Target, the flagellar biosynthetic protein FliS from Polynucleobacter: MNKAALKYADGNNLTSVMAADARELIVLIHERIFDHLTTAKKALENDQMPADSFVKASDLIIKGLLGCLDYKKGKEIAENLSVIYLWSIQELISARAERSADKVQDVINTLTPLYEAWVEISDRV

Starting nanobody, numbered sequentially along the chain: DVQLVESGGGLVQAGGSLGLSCAASGTIFSIIPMGWYRQAPGKQREMVATSLINGVTIYADSAKGRFTISRDNAKNTVYLQMNSLKPEDTAVYYCNYLVWDDSGNPRSYWGQGTQVTVSS

A model of the two together, with the target as the first chain:
């Protein structure tokens, strides 16, 4: 799980699958995802159902990240990132159904090294 | 609610071919991706192939070059053509649909599974 995400945290690999002008937007999208996931985790720890946070996080992953990958310029890397993003969506669906804050944290942990790599690329320019 | 029915599994000799299909019925508002997963005894369920909403197809490394996913959106049906089958492909194969429900939530639906057994 996390080892696959770390493999793709290399900033040079990431530049092949994202347009340069989209890099700052991708960083912001990850920050919004983390805001929603953090909200969802806290709500679950207080025995609340944060349905809106789950919907918003999943929507950002599907439309904001998965939909933005360039499969022509970096097919293998784009496919591997897609597997991670699809896994994240499936895990969030399970987290909501099971009311599992631990599964929300697993998604945060998996996406964090990707986010850090995107931040590093965006700061270079 | 959505129901998924897989078909096409069975026993096949190594090197052979098998085609799986999965039809969805029930109330479907919008489908995001359709995919095939498999689970061998004592192992975690793993992705085999996924057809994304934009037409992109994704394959696990173990399936590349041997398996082909396709979809018929008019029939809400996804197919998996499996060629050059190996004993390590033996597993229960599940179709998976990610769909939007009537409230805009993504939902994951799984079939009951179809057994694929590859003998030497």

All structures and outcomes here were computed from models of the interface, not measured by experiment.

## Mutant 1: P33F and N105W

In the binder's CDR1, Pro33 only grazed the target's Leu86, while Asn105 in CDR3 lay against the target's Val55 and hydrogen-bonded to Arg96. The mutant came out ahead of the starting design in the prediction and became the best design so far. Phe33 rested on Leu86, and Trp105 spread across the target's Phe54, Val55, Ser58, Leu92, Ile93 and Arg96. Burying more nonpolar surface probably helped, though neither change could be credited alone.

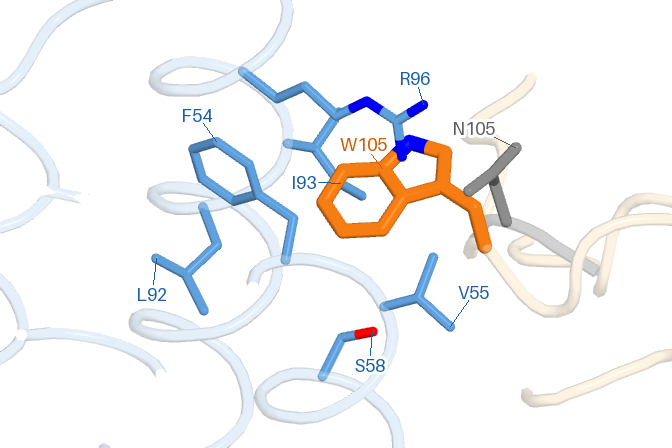
N105W, with the old side chain in gray, the new one in orange and target residues, including Phe54, Val55, Ile93 and Arg96, in blue. Each close-up shows one of several predicted models, with close polar atoms joined by dashes; a bond that most other predictions lack is treated as absent in the text.

## Mutant 2: F33I and S103Y

The binder's Phe33 sat on the target's Leu86, and Ser103 in CDR3 just brushed the target's Val55. With both changed, the design was predicted to bind far more weakly than the best design so far. It could not be placed reliably on the target, so no contacts explained the loss.

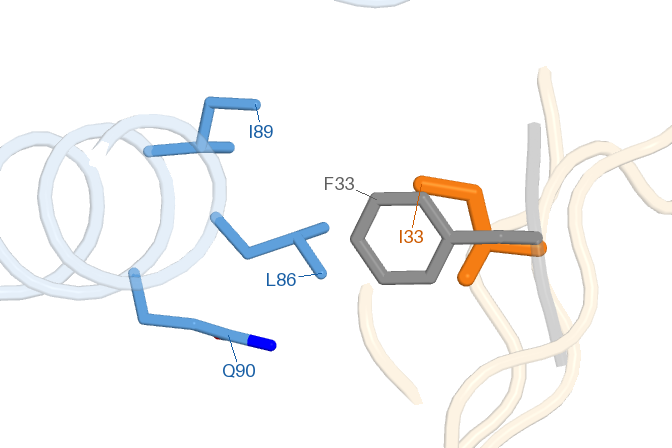
F33I laid onto the earlier design's pose, beside the target's Leu86, Ile89 and Gln90.

## Mutant 3: T50V and S108I

Thr50 in the binder's CDR2 touched the target's Leu86, and Ser108 in CDR3 touched the target's Ile93. This pair was far inferior by the score, and its binding mode was uncertain. Each change removed a hydroxyl, and isoleucine also added bulk; either might have mattered.

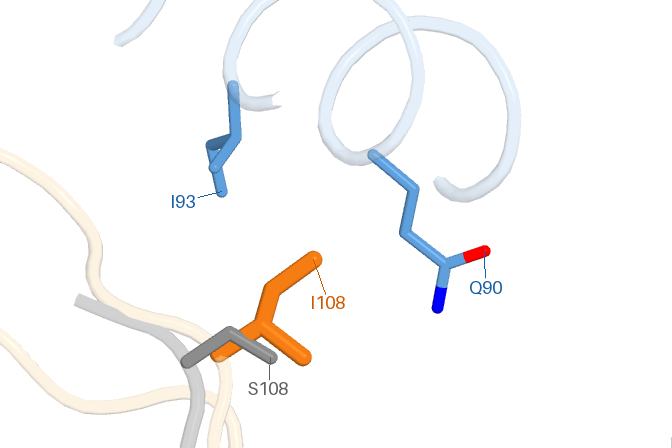
S108I near the target's Gln90 and Ile93.

## Mutant 4: N96A and W105Y

In the binder's CDR3, Asn96 hydrogen-bonded to the target's Gln90, and Trp105 covered the patch around the target's Val55 and Ile93. The mutant fell far behind in the prediction, with no dependable placement. Alanine's inability to form the side-chain hydrogen bond was one plausible cause.

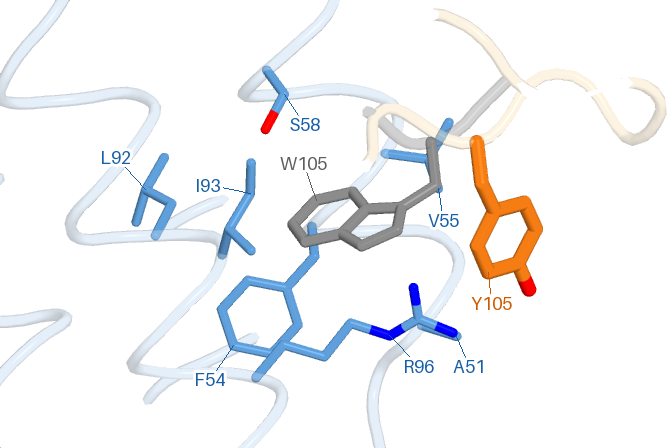
W105Y among the target's Phe54, Val55, Ile93 and Arg96.

## Mutant 5: V56A and S108G

The binder's Val56, in CDR2, leaned on the target's Tyr71, and Ser108 met the target's Ile93. Trimming both was expected to hurt. Ala56 still reached Tyr71, but Gly108 made no lasting contact. That lost contact, or the flexibility glycine brings, may have been responsible.

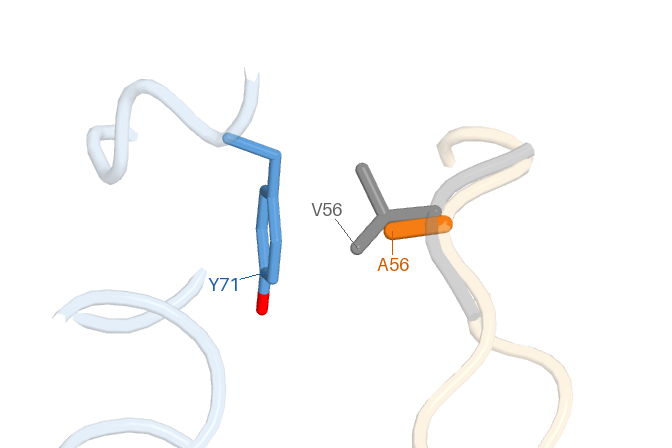
V56A beside the target's Tyr71.

## Mutant 6: V56K and W105D

These changes put charges at the binder's Val56, next to the target's Tyr71, and Trp105, which lay over a largely nonpolar patch. The result was expected to be a weaker binder. Lys56 kept the Tyr71 contact, while Asp105 traded the whole patch for a salt bridge to the target's Arg96. The binder's Trp100 gained the target's Asp59, but neighboring Pro106 lost its hold on the target's Ser58, Ile62 and Ile93. The salt bridge apparently could not repay this loosening of CDR3.

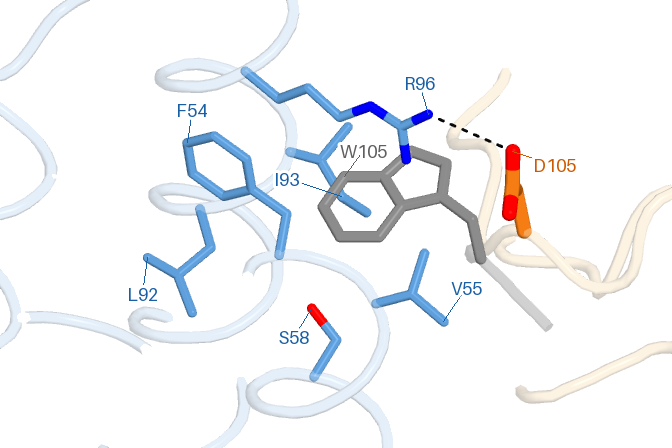
W105D with the target's Val55, Ile93 and Arg96.

## Mutant 7: F33L and P106M

The binder's Phe33 contacted the target's Leu86, and Pro106 in CDR3 nestled against the target's Ser58, Ile62 and Ile93. Predicted binding was much weaker, and the model settled on no trustworthy arrangement. Proline restricts the backbone, so replacing it may have disturbed the loop's shape.

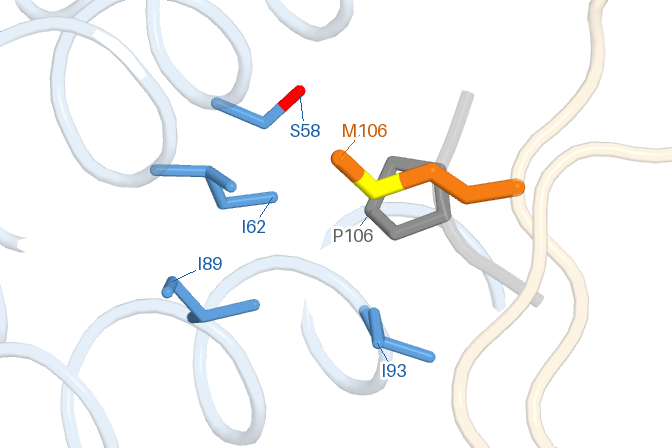
P106M laid onto the earlier design's pose, near the target's Ser58, Ile62, Ile89 and Ile93.

## Mutant 8: F33Y and V56Y

Tyrosines replaced the binder's Phe33, on the target's Leu86, and Val56, on the target's Tyr71. The mutant came out about level in the prediction and was not kept. Both contacts survived, and Tyr33 added a hydrogen bond to the target's Gln90. The binder's Pro106 gained the target's Ile89 while Thr50 lost Leu86, so gains and losses may have canceled.

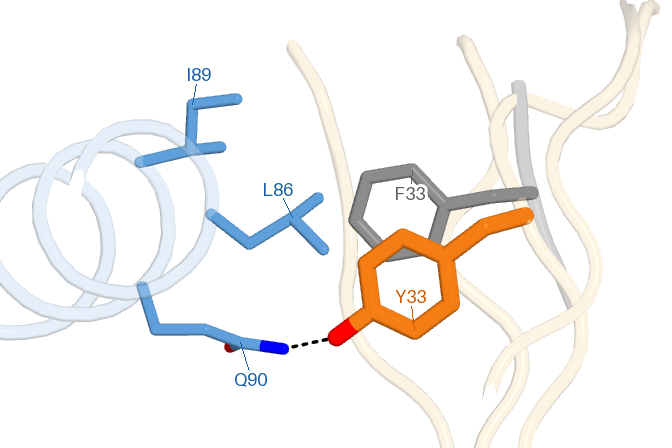
F33Y beside the target's Leu86, Ile89 and Gln90.

## Mutant 9: I53E and V56R

In the binder's CDR2, Ile53 had no consistent partner, and Val56 rested on the target's Tyr71. This mutant was predicted to bind more tightly and took over as the best design so far. Glu53 also stayed clear of the target, but Arg56 hydrogen-bonded to the target's Ser82 and the backbone of Leu66. The backbone of the binder's Tyr59 gained a hydrogen bond to the target's Glu79. Arginine's reach to polar partners was a likely contributor, although it was not tested apart from Glu53.

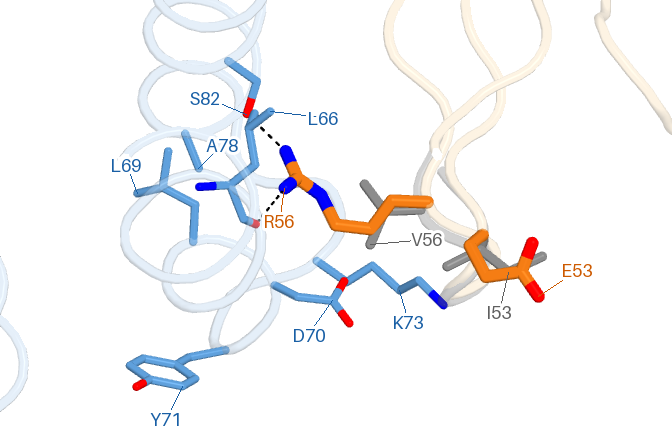
V56R and I53E, with the target's Leu66, Tyr71 and Ser82.

## Mutant 10: L52M and S108T

Leu52 in the binder's CDR2 made no steady contact, while Ser108 lay against the target's Ile93. By the score, the mutant was greatly inferior to the best design so far. Met52 skimmed the target's Leu66, and Thr108 kept Ile93 and hydrogen-bonded to the target's Gln90. These contacts did not explain the drop.

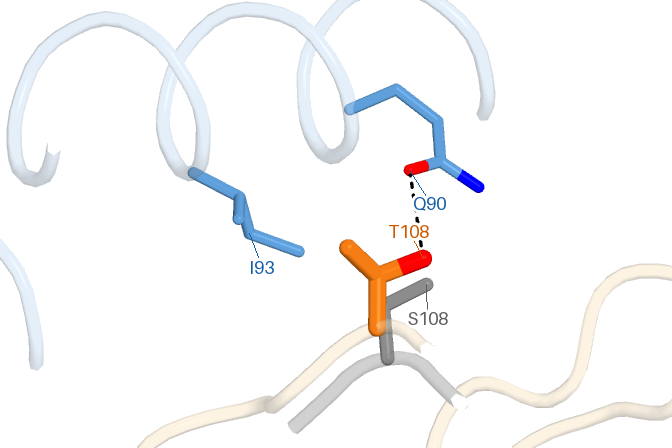
S108T beside the target's Gln90 and Ile93.

## Mutant 11: F33S and T50L

The binder's Phe33 and Thr50 both pressed on the target's Leu86. The mutant was superior by the score, and both changes were carried forward. Ser33 still met Leu86, and Leu50 lightly touched it and the target's Val83. The binder's Leu98 and Pro106 gained the target's Ile89. Elsewhere, the binder's Tyr37 and Tyr59 lost hydrogen bonds to the target's Gln90 and Glu79, and Ile58 left the target's Ser82. Redistributing bulk around Leu86 may have let CDR3 settle closer.

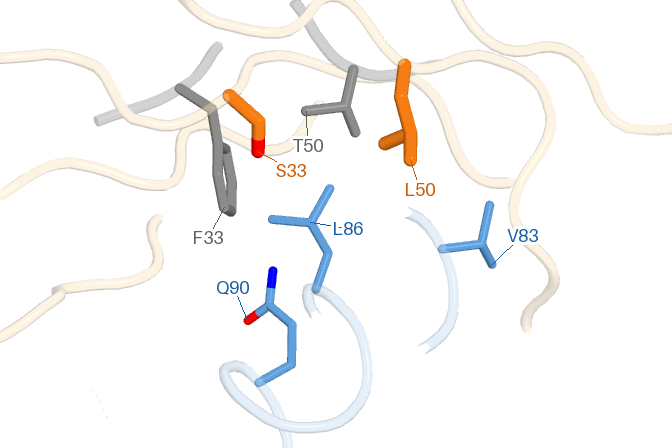
F33S and T50L around the target's Val83, Leu86 and Gln90.

## Mutant 12: G104L and S108V

In the binder's CDR3, Gly104 barely reached the target's Val55, and Ser108 now hydrogen-bonded to the target's Gln90. The changes were expected to hurt badly. Leu104 added no real contact, Val108 touched the target's Gln90 and Ile93 without the hydrogen bond, and the binder's Ile32 lost the target's Ile62. Losing the hydroxyl may have mattered, but mutant 10 had kept one and also fared poorly. Branching at 108, or losing glycine's backbone freedom at 104, were other possibilities.

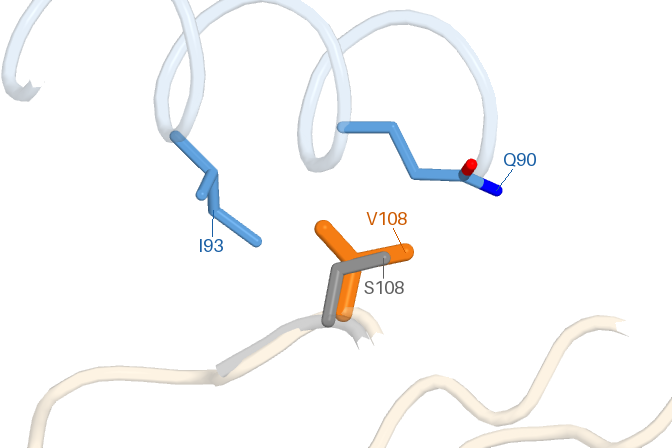
S108V next to the target's Gln90 and Ile93.

## Mutant 13: S33P and L52P

The binder's Ser33 touched the target's Leu86, and Leu52 now brushed the target's Leu66, Tyr71, Ser82 and Leu86. The double proline mutant came out far behind in the prediction. Pro33 kept Leu86, but Pro52 retained only a faint touch there. The binder's Ile32 and Leu98 lost the target's Ile62 and Ile89, respectively. Since the starting design had accommodated Pro33, distortion of CDR2 by Pro52 seemed the likelier cause.

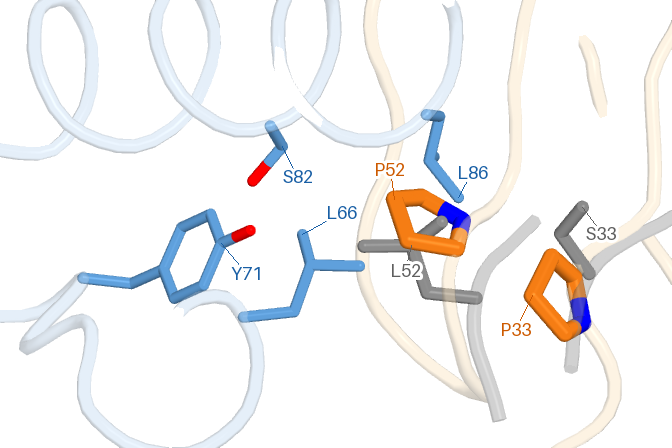
L52P and S33P, with the target's Leu66, Tyr71, Ser82 and Leu86.

## Mutant 14: P106F and S108Y

The binder's Pro106 fitted among the target's Ser58, Ile62, Ile89 and Ile93, and Ser108 bonded to the target's Gln90. With aromatics at both positions, the design was expected to be a much weaker binder. No credible complex emerged, perhaps because the rings were too large for this closely fitting stretch.

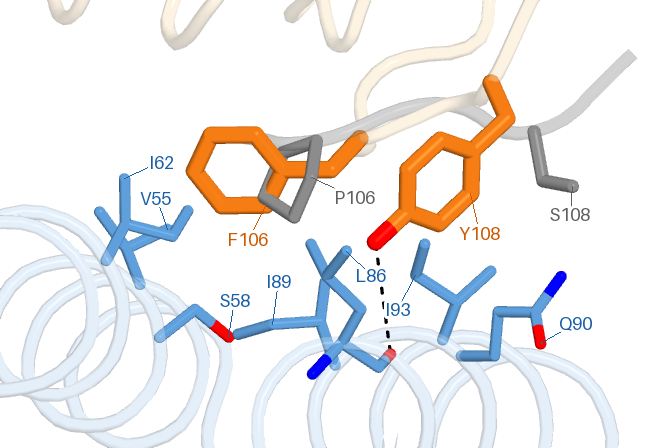
P106F and S108Y facing the target's Ile62, Ile89, Gln90 and Ile93.

## Mutant 15: I32L and L98I

Ile32 in the binder's CDR1 lay on the target's Ile62, and Leu98 in CDR3 on the target's Ile89. Swapping these isomers gave a mutant predicted to bind more weakly. Leu32 kept Ile62, but Ile98 shifted to the target's Gln90. The binder's Trp100 lost the target's Lys63, and Pro106 lost Ile62. Side-chain shape seemed to matter, since size and hydrophobicity were unchanged.

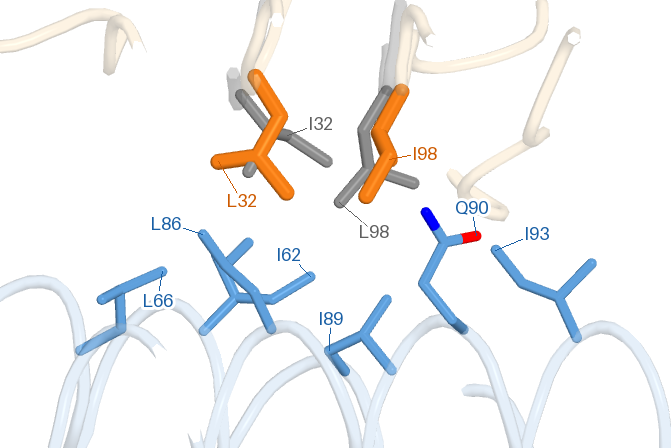
L98I and I32L near the target's Ile62, Ile89 and Gln90.

## Mutant 16: L98S and W100R

In the binder's CDR3, Leu98 contacted the target's Ile89, and Trp100 lay along the target's Ile62 and Lys63. The mutant was markedly inferior by the score. Ser98 hydrogen-bonded to the target's Gln90, while the binder's Asn96 lost its bond there. Arg100 formed a salt bridge with the target's Asp59 but sat near the like-charged Lys63. The new polar pairings probably could not replace the nonpolar contacts.

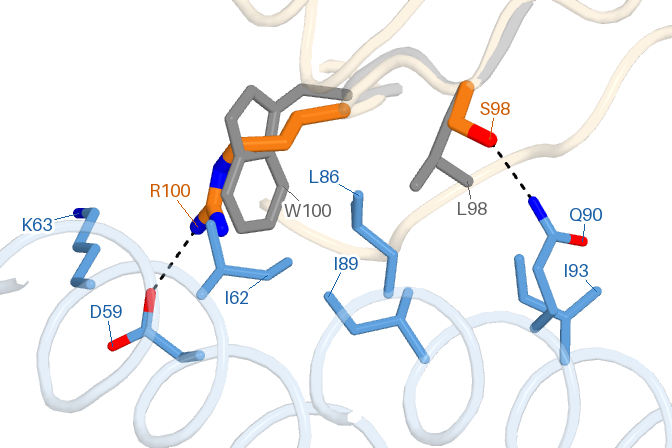
W100R and L98S with the target's Asp59, Ile62, Lys63, Ile89 and Gln90.

## Mutant 17: R56V and W105N

These changes restored two starting residues. The binder's Arg56 by then rested on the target's Tyr71, and Trp105 still covered the patch around the target's Val55 and Ile93. Predicted binding was essentially unchanged, and the best design so far was retained. Val56 kept Tyr71, Asn105 hydrogen-bonded to the target's Arg96, and the binder's Pro106 lost the target's Ile89. Despite the smaller interface, neither Arg56 nor Trp105 appeared essential in this background.

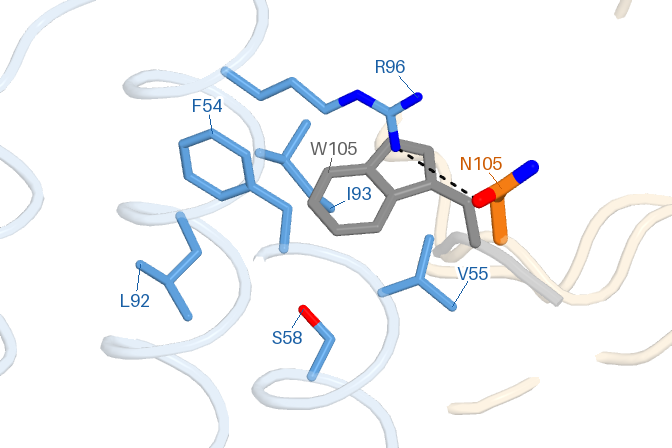
W105N beside the target's Phe54, Val55, Ile93 and Arg96.

## The resulting design

Mutant 11 was the best overall, carrying P33S, T50L, I53E, V56R and N105W. It came out far ahead of the starting design in the prediction, with a confidently modelled interface.

Its sequence: DVQLVESGGGLVQAGGSLGLSCAASGTIFSIISMGWYRQAPGKQREMVALSLENGRTIYADSAKGRFTISRDNAKNTVYLQMNSLKPEDTAVYYCNYLVWDDSGWPRSYWGQGTQVTVSS

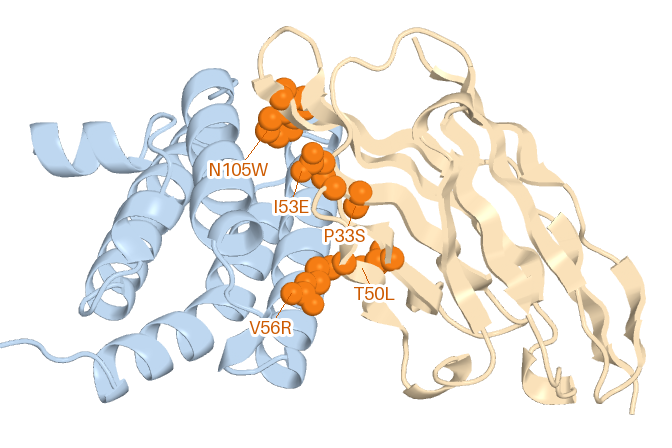
The whole final complex, with the target in pale blue, the binder in pale orange and side chains that differ from the start as orange spheres.

## What the target wants

The predictions favored nonpolar cover of the target's helical face, with the binder's Ile32 and Trp100 on Ile62, Leu98 on Ile89, and Pro106 among Ile62, Ile89 and Ile93. They also favored keeping the binder's small polar Asn96 and Ser108 beside the target's Gln90. Every mutant that altered Pro106 or Ser108 fell behind, although changes always came in pairs, leaving individual blame uncertain.

Other binder positions offered more latitude. Ser33 with Leu50 suited the target's Leu86, and valine, tyrosine or arginine at 56 could sit against the target's Tyr71. Trp105 gave the broadest coverage, but asparagine also served.

The predictions argued against trading nonpolar CDR3 contacts for salt bridges, enlarging residues 106 or 108, and placing proline at 52. Additional contacts did not by themselves ensure tighter predicted binding.